# Designing a minibinder against an integron gene cassette protein

The target is an integron gene cassette protein from Pseudomonadota, or possibly one domain of it. Its binding site is mostly beta strand, with hydrophobic side chains set among arginines and other charged residues.

Target sequence: MANMQAKVELVTRIRNVLREGGLVEMVVWRLPQPVPPSPHAFKYRLAYVVDGERVVGFDNERGKGDHKHVGALECPYQFVDVDRLIDDFQIEVETWNNAH

The starting design is a helical minibinder of 78 residues: MTTYEKLDILGDKMEEEFIKTYGEERLEDYLMPYAKFRTAANRSERIEAYNELSKLFKNNKEILKELKEIYEAFMKAN

The predicted pose of the binder on its target:
Amino acid sequence: MANMQAKVELVTRIRNVLREGGLVEMVVWRLPQPVPPSPHAFKYRLAYVVDGERVVGFDNERGKGDHKHVGALECPYQFVDVDRLIDDFQIEVETWNNAH
Amino acid sequence: MTTYEKLDILGDKMEEEFIKTYGEERLEDYLMPYAKFRTAANRSERIEAYNELSKLFKNNKEILKELKEIYEAFMKAN
């Protein structure tokens, strides 16, 4: 349920180009209403791309709810809050980098 | 300069132009397609994002030309 004072708020915005073929982008918005089917009001897209291939992704767009992508694997993600989202994303990025 | 570096530079231009034209309160309408374009998971997603961005900037020929060049570079990769 929207109210007259509610508006979309940019919570997180990071756009980095790493030295060796990697790039990170994080965008998180707070919305006045939940993003169905997610039970919370944050809309986000966090991505790590290496050599033109997205290797880690966290998003809740397109009606699928909170999901993460690690390589070709897509699975549900349990959203807690924005700080945890960012930490979880960074852990997956570090895990990828340590394995590759 | 890599394609991603060129895109980041163009992104600053697009964002400035978008805010000038539509206002900062609508910024989500630009930032989400831009992020999708920059970090597309596959060819289909990049095509979708390219079309969304092109529509937003349909009246800016310079931006459209630069965006198309970057798009074509991505589509020729591999």

Every structure and binding effect here comes from computation, not experiment. Each trial makes two mutations in the incumbent, the best design so far, so any explanation resting on just one of them is an inference.

## Trial 1: M32Y and A35R

M to Y at position 32 and A to R at position 35 are predicted to diminish binding. In helix 2, methionine lies against target V27, W29 and E61, whereas tyrosine leaves the hydrophobic pair for E61 and R62. The new arginine pairs with target E61 but approaches the positive K43. The binder shifts, losing salt bridges to target R13 and R15.

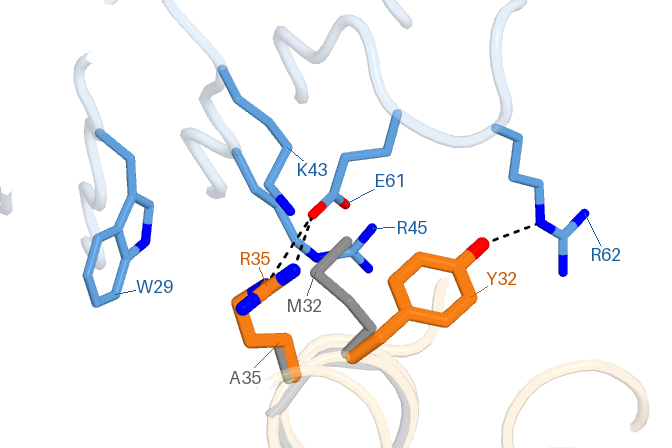
M32Y and A35R near target W29, K43, R45 and E61, with the old binder laid onto the new pose (old side chains gray, new orange, target blue). Each close-up shows one of several predicted models, with close polar atoms joined by dashes; some don't hold up in repeat predictions, and the text doesn't count them.

## Trial 2: E28Q and T39Y

With E to Q at position 28 and T to Y at position 39, the design scores far below the incumbent. No reliable binding mode emerges. Glutamine cannot keep the salt bridge to target K43, and tyrosine may be too large where threonine hydrogen-bonds to target R45 and fits against A47 and V49.

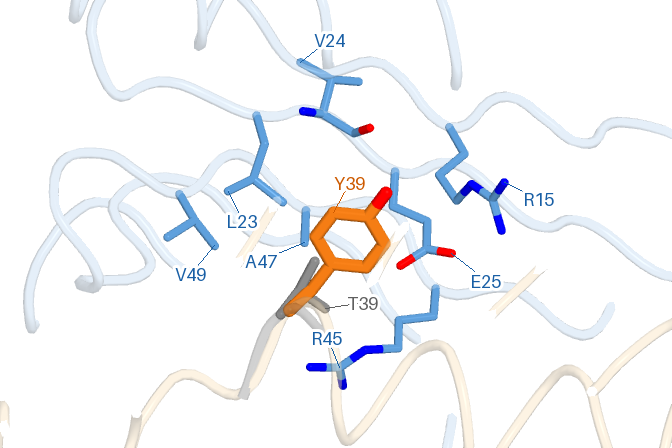
T39Y laid onto the earlier pose, near target R45, A47 and V49.

## Trial 3: E28L and F57V

E to L at position 28, with F to V at position 57, underperforms in silico. Leucine still touches target V8 and W29 but gives up the salt bridge to K43. Position 57, in helix 3, has no lasting target contact, so shrinking it may disturb the binder's own packing.

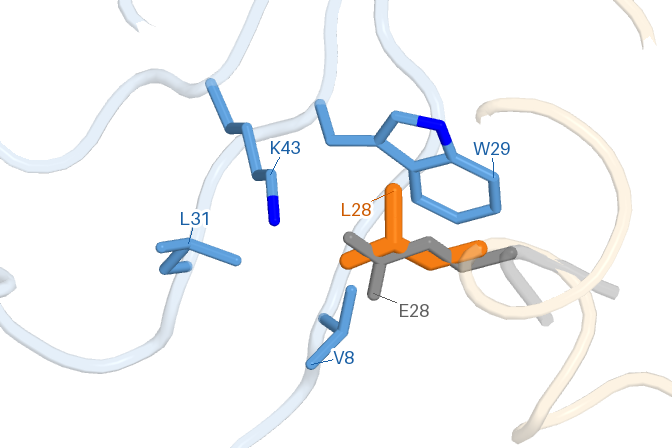
E28L beside target V8, W29, L31 and K43.

## Trial 4: D12N and L27A

After D to N at position 12 and L to A at position 27, the modelled interaction gets weaker. Neutral asparagine only grazes target R15, where aspartate makes a salt bridge from helix 1. Alanine still meets target W29, though with less hydrophobic surface to offer.

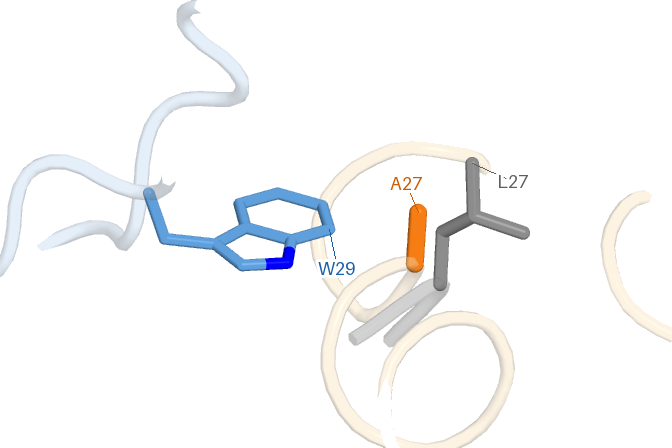
L27A beside target W29.

## Trial 5: E15D and L31K

E to D at position 15 and L to K at position 31 are expected to reduce affinity sharply. The variant cannot be placed with confidence. Binder L31 rests on target L10, R13 and W29, so lysine would bring positive charge toward an arginine. The shorter aspartate may also struggle to keep the salt bridge to target R13.

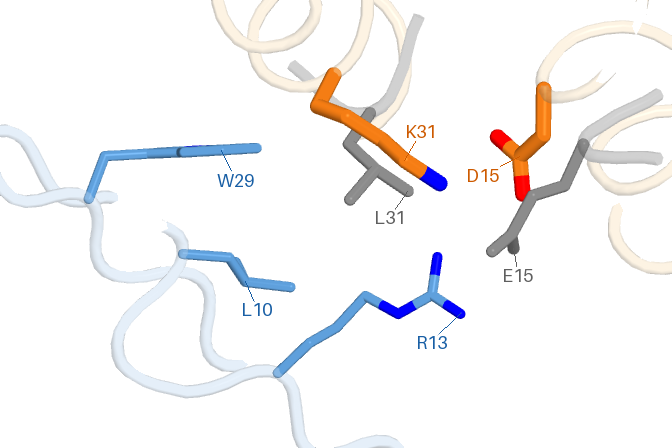
L31K and E15D with target L10, R13 and W29.

## Trial 6: G11L and R46P

G to L at position 11, with R to P at position 46, scores far below the incumbent. The original residues only brush target R15 and G52, respectively, and neither replacement holds a contact, yet the binder docks differently. Proline in helix 3, or added bulk in helix 1, may distort the scaffold.

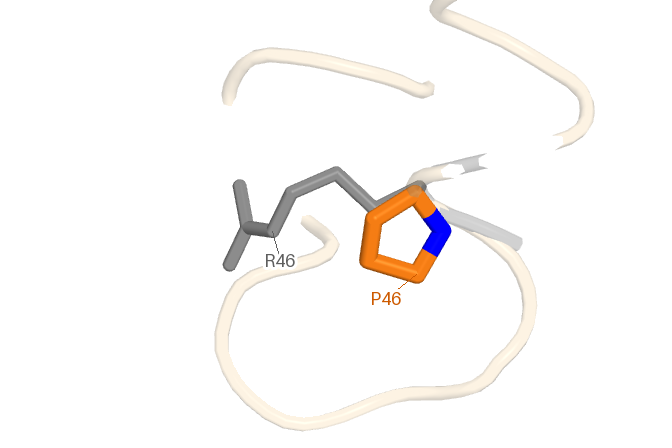
R46P with the old binder laid onto the new pose and no target residue close enough to draw.

## Trial 7: D8W and M32Q

The modelled interaction gets much weaker with D to W at position 8 and M to Q at position 32. The binder finds no dependable placement. Tryptophan cannot replace aspartate's salt bridge to target R15, and polar glutamine may suit target V27 and W29 less well than methionine.

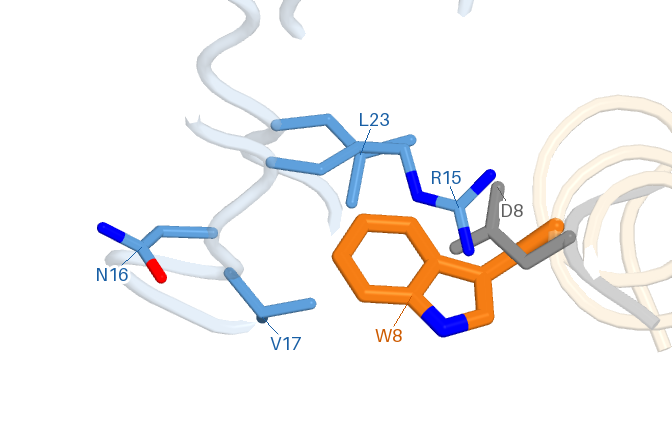
D8W near target R15, N16, V17 and L23.

## Trial 8: Y34R and K36R

Y to R at position 34 and K to R at position 36 are predicted to boost binding, and both carry forward. Binder R36 keeps lysine's contact with target R45 and adds a salt bridge to E61, plausibly through its longer reach. Binder R34 loses tyrosine's hydrogen bond to target R15 and brings like charge near R13 and R15, so its contacts do not explain the gain.

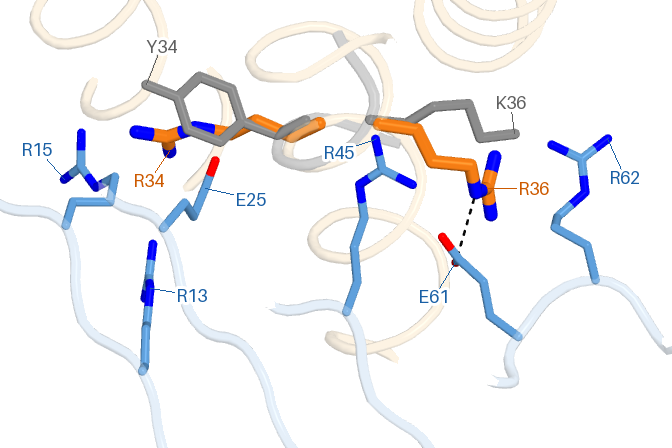
K36R and Y34R with target R13, R15, R45 and E61.

## Trial 9: M32D and R38Y

M to D at position 32, with R to Y at position 38, underperforms badly in silico. No convincing complex forms. Tyrosine forfeits the salt bridge to target E25, while aspartate would put a negative charge beside hydrophobic V27 and W29 and acidic E61 on the target.

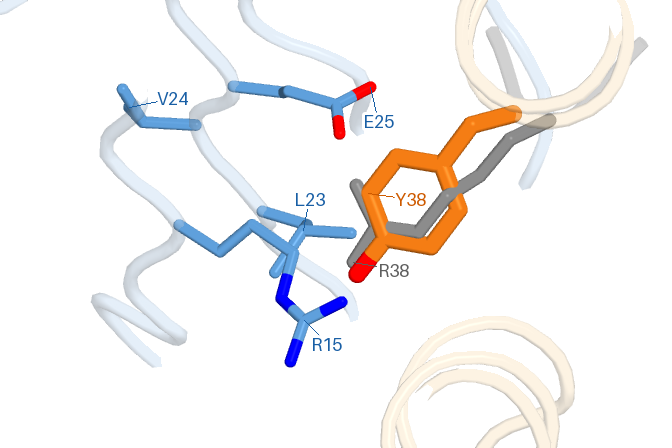
R38Y near target R15, L23, V24 and E25.

## Trial 10: E28F and A41G

With E to F at position 28 and A to G at position 41, the modelled interaction gets stronger, giving a new incumbent. Phenylalanine sacrifices a salt bridge but spreads across target V8, W29, L31 and K43, a largely nonpolar patch that seems to suit its ring. Glycine loosens the binder loop's contact with target R54, which gains a salt bridge to binder E45.

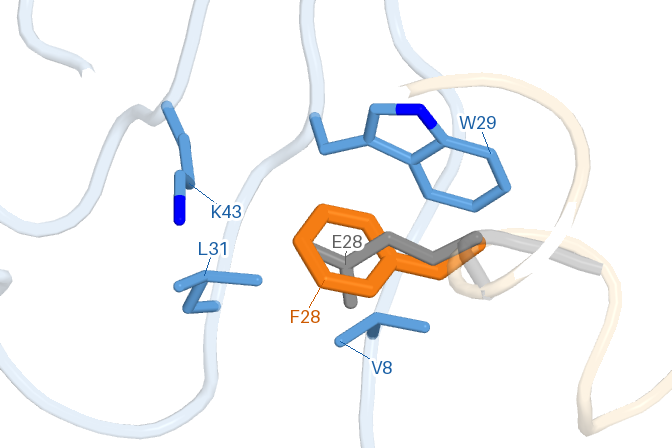
E28F with target V8, W29, L31 and K43.

## Trial 11: L31M and T39S

L to M at position 31 and T to S at position 39 are expected to reduce affinity. Methionine keeps leucine's contacts and adds target L10. Serine preserves the hydrogen bonds to target R45 but loses A47 and V49, suggesting that threonine's methyl group matters despite contacts gained elsewhere.

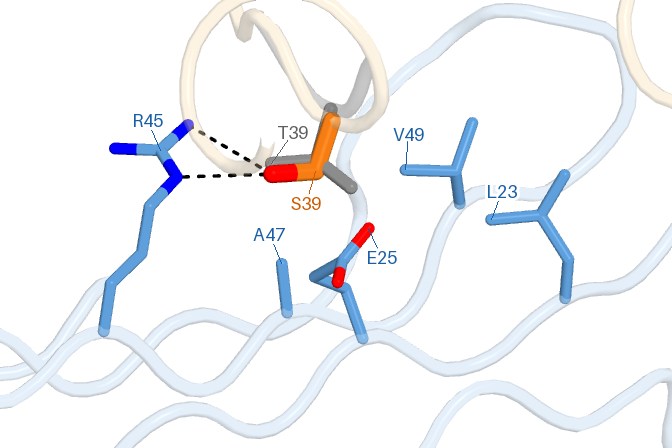
T39S among target E25, R45, A47 and V49.

## Trial 12: A35K and E45Y

A to K at position 35, with E to Y at position 45, scores far below the incumbent. Its placement on the target is uncertain. Tyrosine removes the helix 3 charge that pairs with target R45 and R54. Lysine may crowd the spot where alanine lightly meets target E25, V27 and R45.

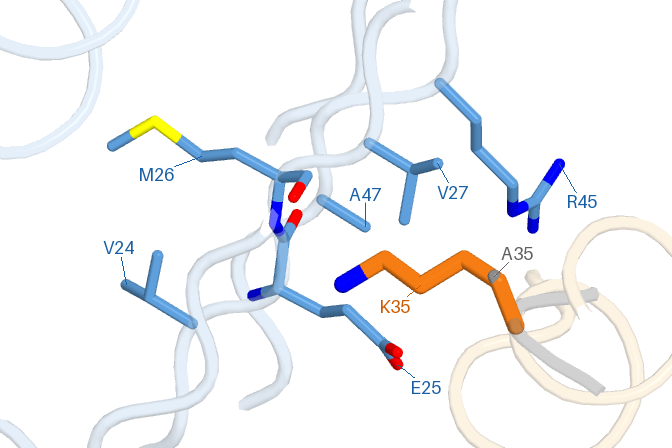
A35K laid onto the earlier pose, near target E25, V27 and R45.

## Trial 13: F28S and L31N

F to S at position 28 and L to N at position 31 are predicted to diminish binding. Of the patch that phenylalanine covers, serine retains only target W29. Asparagine hydrogen-bonds to target R13 and W29, so the missing ring looks the likelier cost.

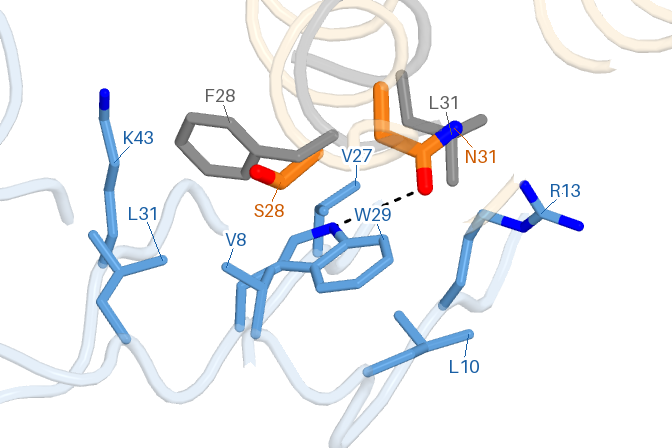
F28S and L31N with target V8, R13, W29, L31 and K43.

## Trial 14: D8Q and E25Y

The binder with D to Q at position 8 and E to Y at position 25 underperforms in silico. Glutamine turns a salt bridge with target R15 into a hydrogen bond, probably a weaker attraction. Binder position 25 has no stable target contact before or after, leaving its role unexplained.

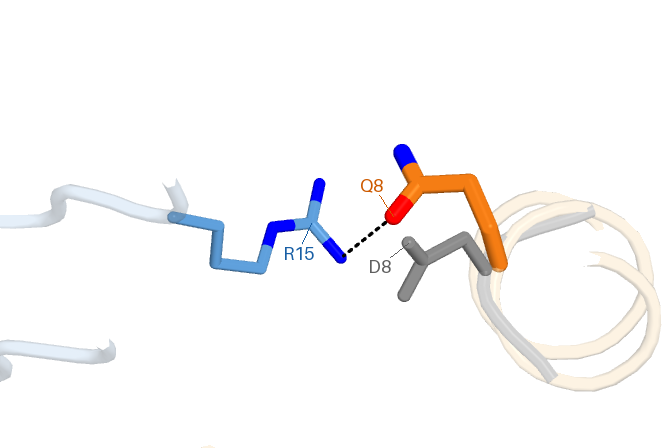
D8Q beside target R15.

## Trial 15: L31W and A40E

L to W at position 31 and A to E at position 40 make the modelled interaction much weaker. No trustworthy pose results. Tryptophan may be too bulky against target R13 and W29. The loop alanine only skims target R45 and R54, which says little about the glutamate's effect.

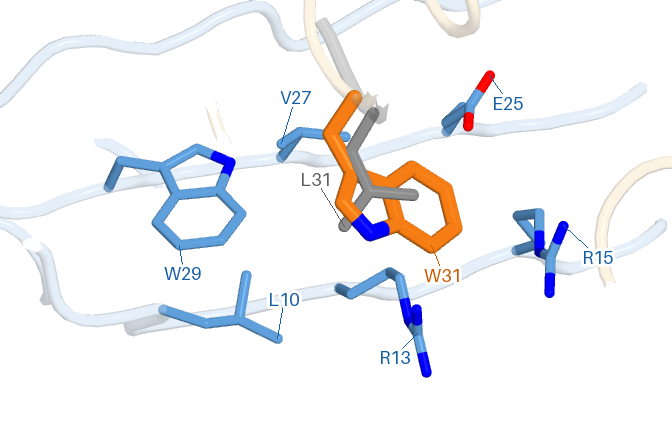
L31W near target L10, R13, R15 and W29.

## Trial 16: L31D and R38A

L to D at position 31, with R to A at position 38, outperforms the incumbent in silico and replaces it. Aspartate forms salt bridges to target R13 and R15, and both touches and hydrogen-bonds to W29, an apparently close chemical match.

Alanine gives up the salt bridge to target E25 but removes a positive charge near target R15. Binder Y4 gains contacts with target G21 and V49, and binder D8 with target V17, while binder M32 leaves target V27 and W29.

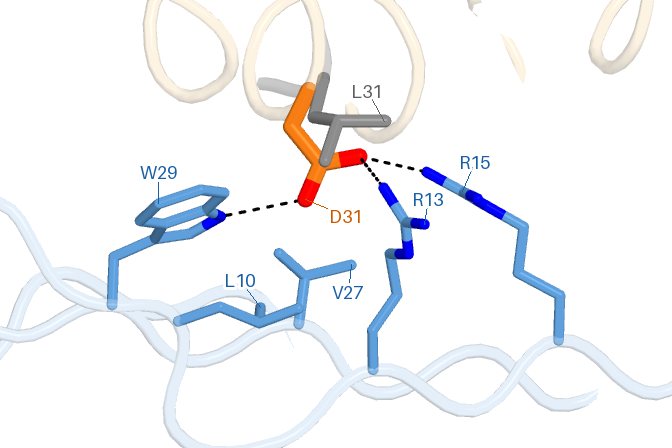
L31D with target R13, R15 and W29.

## Trial 17: F28W and A38M

F to W at position 28 and A to M at position 38 are expected to reduce affinity. Tryptophan reaches the same target residues as phenylalanine. Methionine meets target L23, but helix 1 loses contacts with target V17 and V49, perhaps because the added bulk changes how it sits.

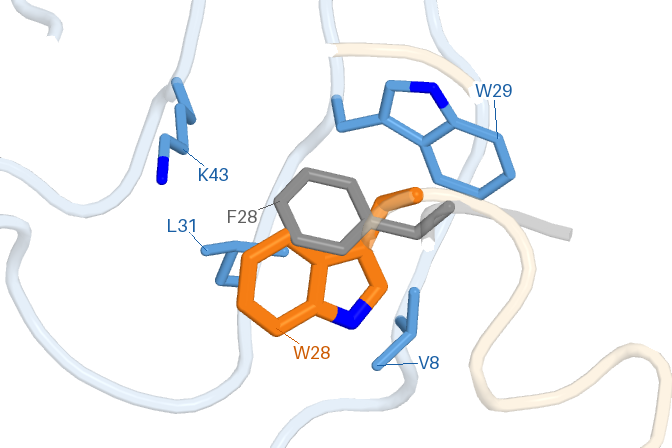
F28W against target V8, W29, L31 and K43.

## Trial 18: F28R and A38L

With F to R at position 28 and A to L at position 38, the design scores far below the incumbent. Arginine still lies across target V8, W29 and L31 but may repel K43. Leucine contacts target R15, L23 and E25, while helix 1 loses target G21 and V17, again suggesting a cost to bulk here.

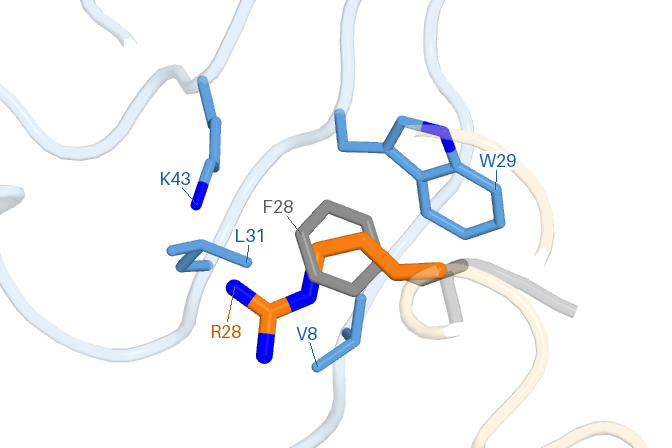
F28R against target V8, W29, L31 and K43.

## Trial 19: D31L and E45K

D to L at position 31 and E to K at position 45 are predicted to diminish binding greatly. The binder adopts another pose, with leucine against target R13 and E25, and lysine paired with target E53. Losing the acidic partners of target R13, R15, R45 and R54 probably undoes the earlier arrangement.

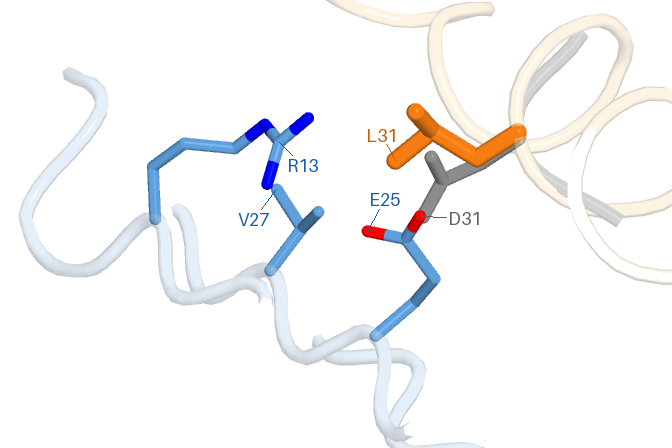
D31L near target R13, E25 and V27, with the old binder laid onto the new pose.

## The final design

The best design comes from trial 16 and scores far above the start in silico. It carries F28, D31, R34, R36, A38 and G41, and its interface is predicted with confidence.

Final sequence: MTTYEKLDILGDKMEEEFIKTYGEERLFDYDMPRARFATAGNRSERIEAYNELSKLFKNNKEILKELKEIYEAFMKAN

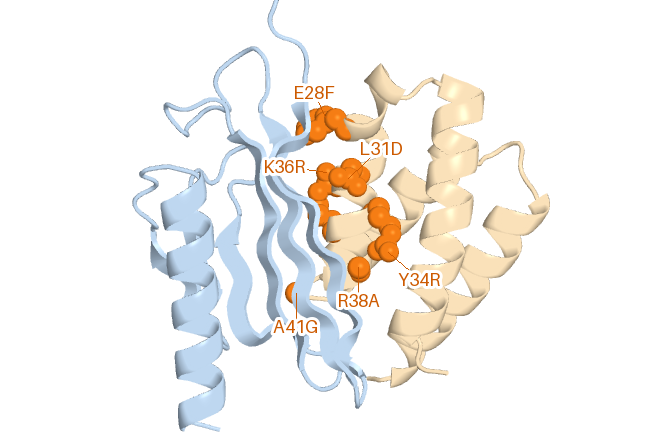
The final complex, with the target pale blue, the binder pale orange and side chains that differ from the start as orange spheres.

## What this target wants

The predictions favor acidic side chains facing the target's arginines: binder D31 for R13 and R15, binder E15 for R13, and binder E45 for R45 and R54. They also favor phenylalanine at position 28, on the patch around target W29, and threonine at position 39, which combines hydrogen bonds to target R45 with packing against A47 and V49.

Binder Y4, L27 and M32 add packing, and designs keeping aspartate at position 8 fare better. Arginines at positions 34 and 36 are favored as a pair, and alongside D31, position 38 seems best kept small.

The predictions argue against bulky replacements at positions 31, 35 and 39, positive charge at 28, 31, 35 and 45, polar replacements at 32, and proline in helix 3. Each preference is inferred from paired mutations and awaits measurement.